Engineer: The target is ribosomal-protein-alanine N-acetyltransferase from Proteiniclasticum.

Target sequence: MEDMLFETERLYFRALQKEDLEEIMEIWGDDEVMAWSGGAGTREQEERSISFYQTMQKERGFSPYLVLLKETEEAVGVCGFNPPVESFDAELLYHFKKRHWGKGYATESVLGVTQYAKEILHLRSIISSADPRNTSSQKVLEKAGYRYIGMKWYEDLSQEEPTYVWESDETA

Starting minibinder: MSDEEEVRRSVLESLRKTISDEEFDEFIELLRNADIEDSLDSLSTDDFIDVVFRLFMKVFGKKR

This is the structural model for those sequences.
């Protein structure tokens, strides 16, 4: 588990590397995985995304993380953070390979990355949203203890989305 | 050159490598407009980096 940042019961998490491109194409390059998130990217686009997020991790100290099974070291998804939105310290982002859906990995990952954000990154607040039709993602956020705050407009997808927040107890 | 100026330049140089010349010109225009409105030079390095990454996200980031 080289370069591990943190772990959960079944999973460990590390920053993205350029060598992850084939794994990333099964996630961000997959039409079904990205159906509610603006669609799958091309290989060239995802190479650029990895480079961008490597820079973000280096210079800002957080980014989306590759999620790997401890038992097999197989990558199952991505879970972590996009840059701050409005007054929130980060935006939650997660996508998982279709063959790994229904195993509780998303909920476990969101709980784990949120604890990491609180204890190690010292983030005070995280915003997350999902396409209104993506009921599975909304259930993950509810199970992870994110608080529903209503529908908000998101310019990038030109739609209103159910929006959730997590806030550290120490600031509330 | 201060350490903070080197960090700011390094971030921009790293981002330059990820996009085309045309895309970079568009990004630089967004950054110049933000500087006019928000005086980017007065921000902490962390706040500057957050603004830069948010502007770049409008073009190249992954959507939730």
């Amino acid at each position: 588990m080289e370069d591990m940042l943190f772990e959960t019961e079944r999973l460990y998490f590390r920053a993205l590397q350029k060598e992850d491109l084939e794994e990333i194409m099964e996630i961000w390059g997959d039409d079904e995985v990205m159906a509610w998130s603006g669609g799958a990217g091309t290989r060239e686009q995802e190479e650029r995304s990895i480079s961008f997020y490597q820079t973000m991790q280096k210079e800002r100290g957080f980014s989306p993380y590759l999620v790997l099974l401890k038992e097999t070291e197989e990558a199952v998804g991505v879970c972590g953070f996009n840059p701050p939105v409005e007054s929130f310290d980060a935006e939650l982002l997660y996508h998982f390979k279709k063959r790994h859906w229904g195993k509780g990995y998303a909920t476990e990952s969101v709980l784990g990355v949120t604890q990491y954000a609180k204890e190690i990154l010292h983030l005070r607040s995280i915003i997350s949203s999902a396409d209104p039709r993506n009921t599975s993602s909304q259930k993950v956020l509810e199970k992870a203890g994110y608080r529903y705050i209503g529908m908000k407009w998101y310019e990038d997808l030109s739609q209103e989305e159910p929006t959730y927040v997590w806030e550290s107890d120490e600031t509330a | 050159m201060s350490d903070e100026e080197e960090v700011r330049r390094s971030v921009l140089e790293s981002l330059r490598k990820t996009i085309s010349d045309e895309e970079f010109d568009e990004f630089i225009e967004l950054l110049r407009n933000a500087d006019i409105e928000d005086s980017l030079d007065s921000l902490s390095t962390d706040d500057f980096i957050d603004v830069v990454f948010r502007l770049f996200m409008k073009v190249f980031g992954k959507k939730r």

Analyst: Every structure and binding change here is computed, not measured.

Engineer: Is L to M at binder position 15 a substitution I'd regret ordering?

Analyst: Not really; predicted binding is about unchanged. In the first helix, L15 rests on the target's F52, while M15 lies against its T55, apparently an even exchange. The starting design remains the parent, the best so far.

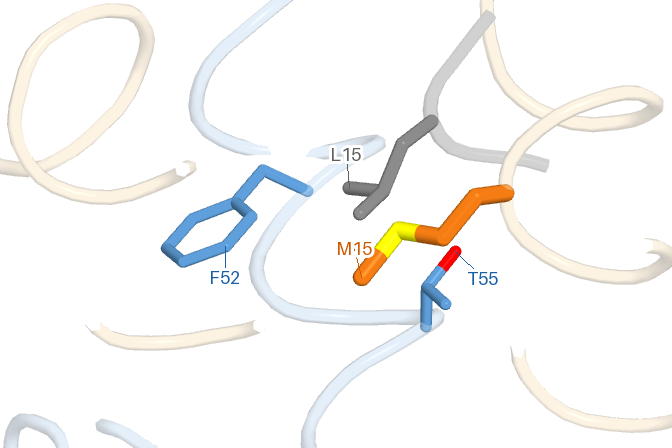
L to M at position 15 beside F52 and T55, with the old side chain gray, the new one orange and target residues blue. Here and below, any dashes link polar atoms that lie close in one sampled model; the text counts only contacts that most of the models share.

Engineer: What are I to V at 49, D to V at 50 and R to S at 64 likely to do to binding?

Analyst: Likely nothing. V50 loses the salt bridge to the target's R60, though V49 now packs there. In the tail, S64 gives up bridges to the target's D156 and E161 and touches its L93. Those bridges seem dispensable in this combination.

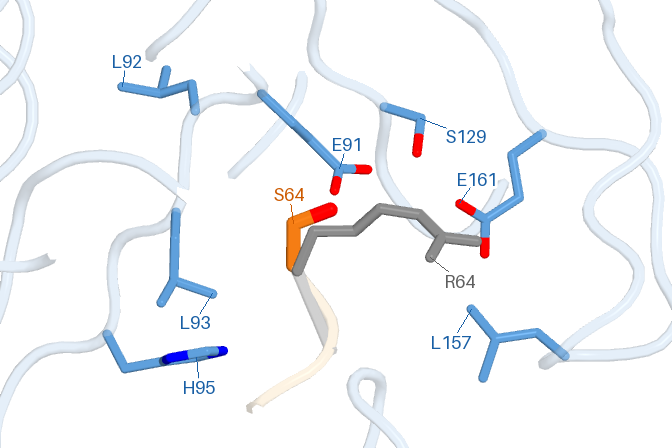
R to S at position 64, with target residues including L93, S129 and E161.

Engineer: Is the effect of I to L at 49 alone positive, negative or null?

Analyst: Null, as modelled. Both side chains only graze the target's R60 from the third helix, so little seems at stake.

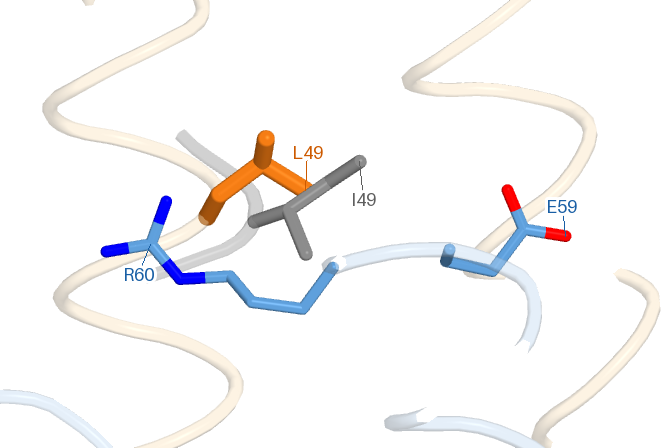
I to L at position 49, near the target's E59 and R60.

Engineer: For my report, what is the expected effect of D to S at 50 with F to A at 53?

Analyst: They are expected to diminish binding, and the variant has no reliable placement. The parent's F53 nestles among the target's F52, T55, M56, E59 and P83, a space alanine probably can't fill. D50's salt bridge is removed too, but that was tolerated earlier.

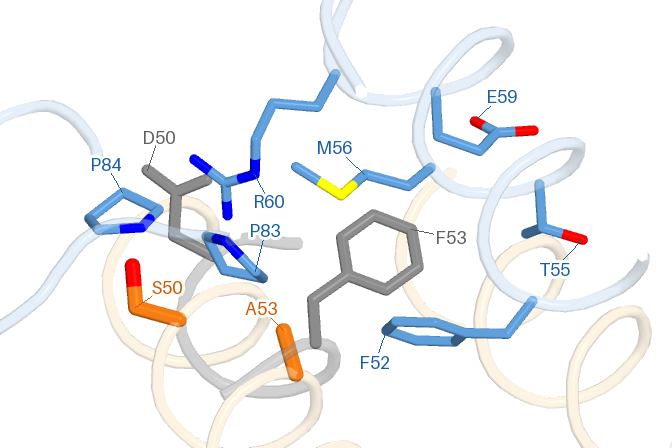
D to S at position 50 and F to A at 53, with the target's F52, M56, R60 and P83.

Engineer: Does V to I at 7 with R to N at 54 leave binding unchanged?

Analyst: Yes, essentially, in the prediction. Both original residues skim the target. N54 gains a hydrogen bond to the backbone of its P84, while the binder's I7 and V11 slip off its E59.

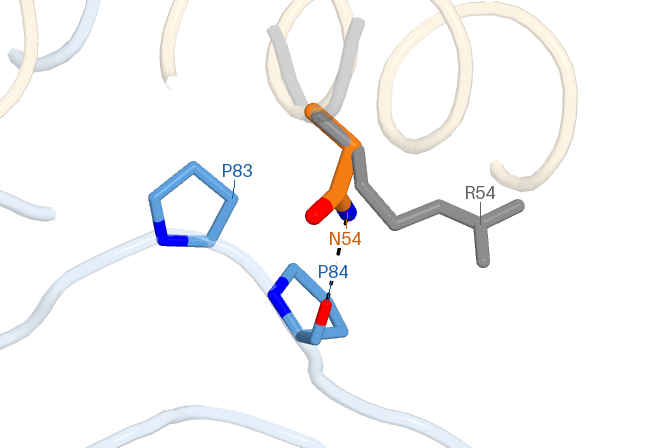
R to N at position 54, beside the target's P83 and P84.

Engineer: Would I regret ordering L to T at 15, T to Q at 18 and F to S at 53?

Analyst: Probably; predicted binding gets worse, and where the binder sits becomes uncertain. Small polar residues replace L15 and F53, which both covered the target's F52. Lost hydrophobic packing is a plausible cause, though Q18 also changes the residue facing its S51.

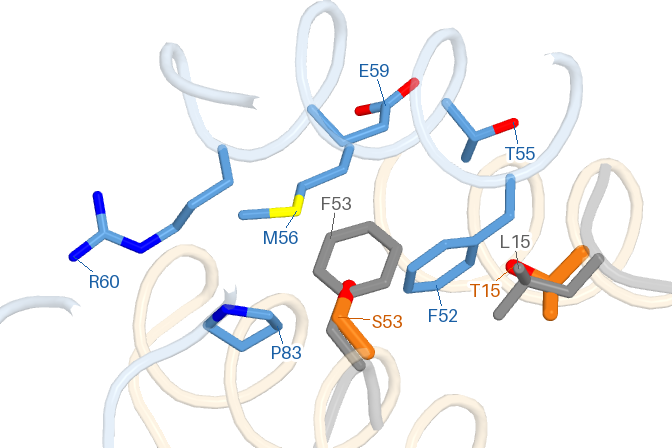
L to T at position 15 and F to S at 53, laid onto the earlier pose near the target's F52, M56 and P83.

Engineer: What are F to V at 53 and K to Q at 62 likely to do?

Analyst: Likely diminish binding sharply, with no trustworthy pose. Valine is hydrophobic but much smaller than the ring it replaces. The parent's K62 lies against the target's W28 and Y53 and pairs with its E46, a salt bridge glutamine can't make. Either substitution could be responsible.

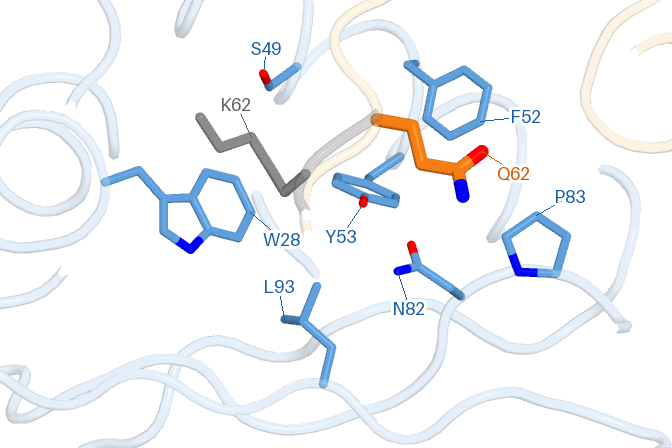
K to Q at position 62, with the target's W28, Y53 and N82.

Engineer: Take F to L at 56, K to E at 62 and K to F at 63. Positive, negative or null?

Analyst: Null in the prediction, although the binder shifts. L56 still meets the target's F52. E62 pairs with the target's R48 instead of E46, and F63 leaves its D156 and L157 for F52 and Y53. The new tail contacts may compensate for the old.

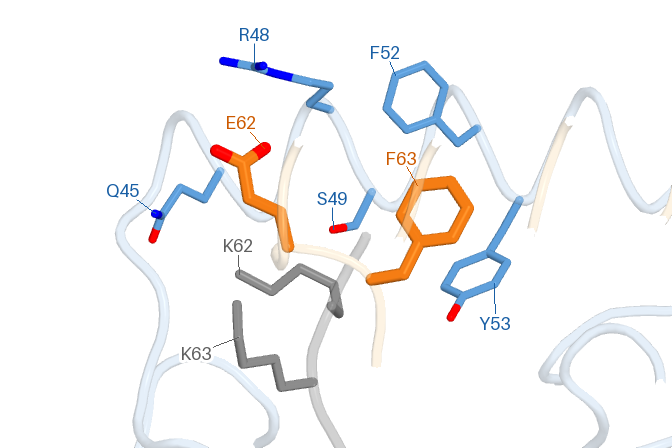
K to E at position 62 and K to F at 63 near the target's R48, F52 and Y53, with the old binder laid onto the new pose.

Engineer: Briefly, what should I expect from T to L at 18?

Analyst: It is expected to enhance binding greatly. T18 packed against the target's S51. L18 keeps that contact, reaches its F52 and forms a backbone hydrogen bond with its R48. The larger, nonpolar side chain probably covers the aromatic ring better. This becomes the parent.

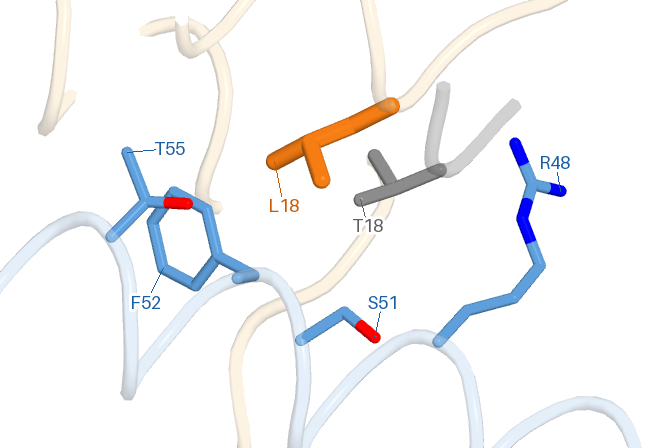
T to L at position 18, with the target's R48, S51 and F52.

Engineer: Does S to Y at 10 leave binding unchanged?

Analyst: No, predicted binding goes down. Y10 packs against the target's K58 and E59 and hydrogen-bonds to K58, but the binder's S10 and S14 had hydrogen bonds to E59, now gone. Leaving that acid without those partners may be the cost.

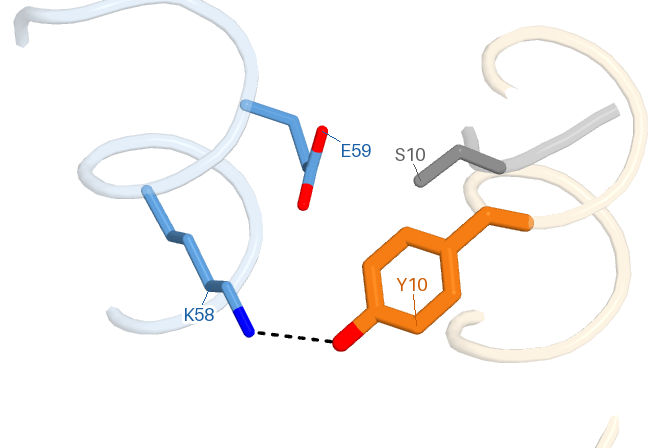
S to Y at position 10, beside the target's K58 and E59.

Engineer: Would I regret N to P at 33, I to L at 49 and M to F at 57?

Analyst: Probably; modelled binding gets worse. F57 meets the target's F52, N82 and P83 just as methionine did, and L49 stays peripheral. The contacts explain little beyond S14 losing its bond to the target's E59. P33 is away from the interface, but proline could disturb the second helix.

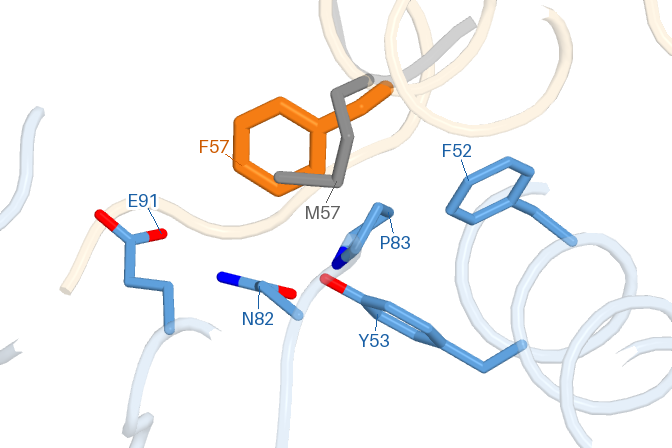
M to F at position 57, with the target's F52, N82 and P83.

Engineer: What are R to G at 54 and K to M at 62 likely to do to binding?

Analyst: Likely diminish it greatly. G54 loses the hydrogen bond this parent makes to the target's P84 backbone. Uncharged M62 lets go of the target's W28, E46 and Y53. The binder's K63 takes over there, apparently without making up for the losses.

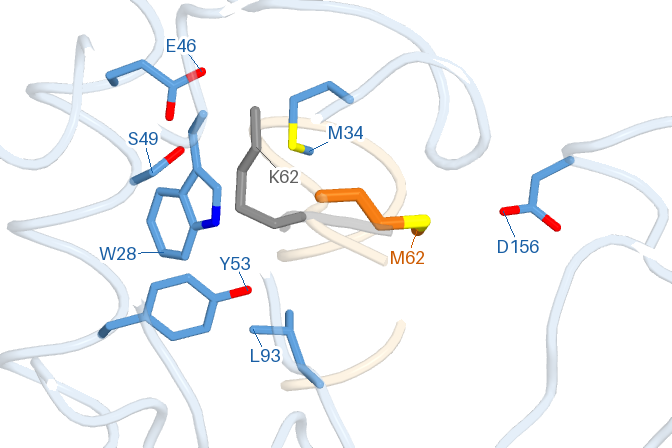
K to M at position 62, with the target's W28, E46 and Y53.

Engineer: Is the effect of R to G at 54, M to F at 57 and F to T at 60 positive, negative or null?

Analyst: Positive, as predicted, making this the parent. G54 has no lasting contact, and F57 sits on the target's F52 and P83. The smaller T60 leaves F52 but stays on the target's R48, which L18 now packs against too. The binder's D46 gains a salt bridge to the target's R60.

G54 and F57 each appeared in a losing trial, so T60 may make the difference, though it isn't isolated. Glycine's acceptance here also points toward M62 in the previous loss.

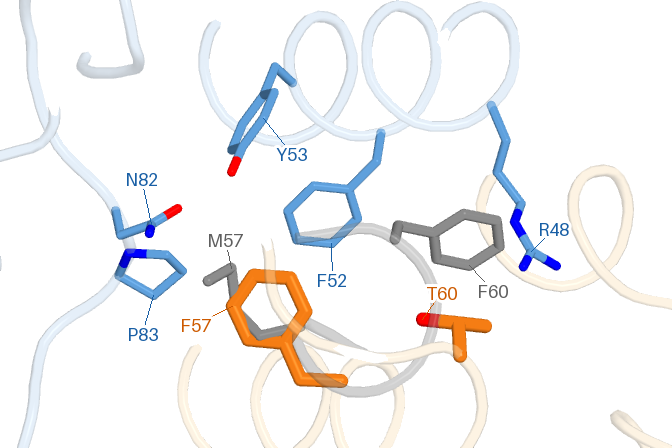
M to F at position 57 and F to T at 60, with the target's R48, F52 and P83.

Engineer: For my report, what is expected from V to R at 7 with S to Y at 10?

Analyst: They are expected to enhance binding, and both are carried forward. V7 only brushed the target's E59, whereas R7 forms a salt bridge with it and a hydrogen bond to its backbone. Y10 trades serine's hydrogen bond for packing on the target's K58 and E59. Tyrosine alone hurt an earlier parent, so arginine may supply the polar partner E59 lacked.

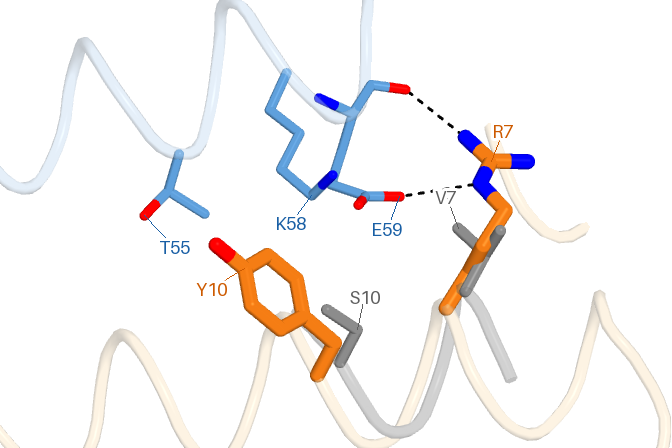
V to R at position 7 and S to Y at 10, with the target's K58 and E59.

Engineer: Do D to G at 41, F to M at 56 and T to M at 60 leave binding unchanged?

Analyst: No, predicted binding goes down. Loop position 41 stays clear of the target. M56 largely loses phenylalanine's packing on the target's R48 and F52, while M60 touches both. The binder's D46 also loses its salt bridge. The blame can't be divided from this trial.

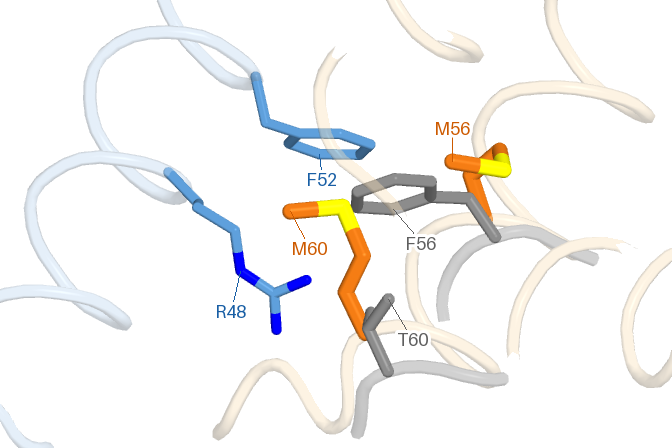
F to M at position 56 and T to M at 60, beside the target's R48 and F52.

Engineer: Is D to N at 46 something I'd regret ordering?

Analyst: Not really; modelled binding hardly moves. N46 still packs on the target's R60 without the salt bridge, so that charge pair seems to add little. The parent stays.

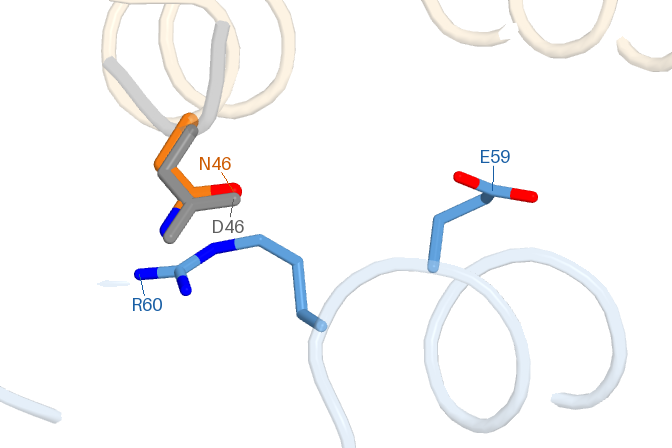
D to N at position 46, near the target's E59 and R60.

Engineer: What is T to M at 60 likely to do by itself?

Analyst: Likely diminish binding. M60 keeps the target's R48 and adds its F52 and a backbone hydrogen bond to S49, yet the binder's D46 and I49 come away from the target's R60. The longer side chain may reseat the third helix less favorably.

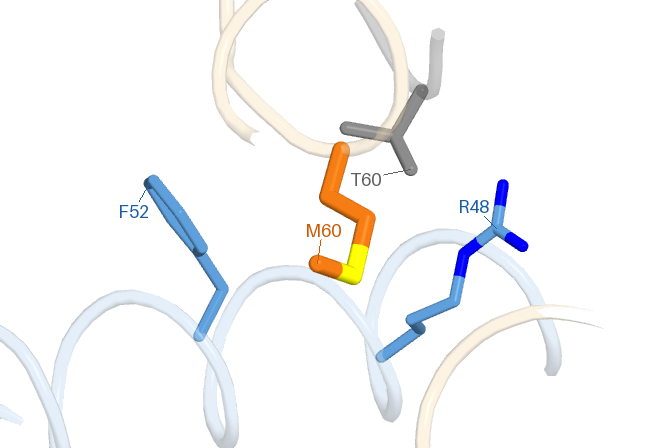
T to M at position 60 near the target's R48 and F52, with the old binder laid onto the new pose.

Engineer: Which design comes out best?

Analyst: The one carrying R7, Y10, L18, G54, F57 and T60. It is predicted to bind far better than the start, with a confidently modelled interface.

Its sequence: MSDEEERRRYVLESLRKLISDEEFDEFIELLRNADIEDSLDSLSTDDFIDVVFGLFFKVTGKKR

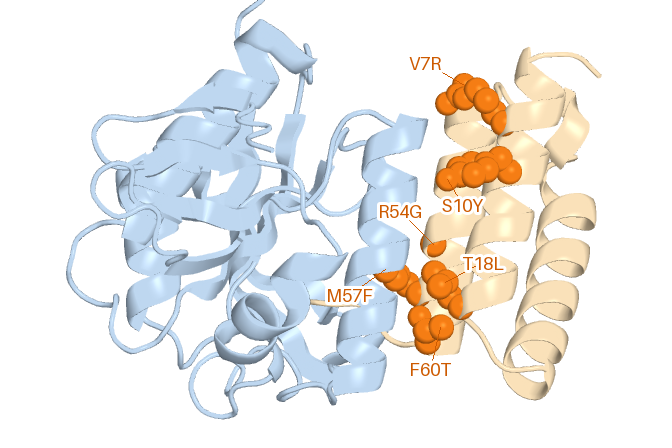
The final complex, with the target pale blue, the binder pale orange and side chains differing from the start as orange spheres.

Engineer: What does this target want from a binder?

Analyst: The predictions favor hydrophobic cover around the target's F52, from the binder's L15, L18, F53, F56 and F57. Leucine at 18 is the clearest single gain. Every variant with a smaller residue at 53 fared worse, though always alongside other substitutions.

At the edges, they favor arginine at 7 together with tyrosine at 10 against the target's E59, and threonine over methionine at 60. The binder's basic tail, K62, K63 and R64, meets the target's acidic E46, E91 and D156, although some alternative tails were tolerated. Position 49 accepts conservative swaps, and the salt bridges to the target's R60 look individually optional.

The predictions argue against shrinking F53 or adding Y10 alone, and suggest caution with a neutral residue at 62 or proline within a helix.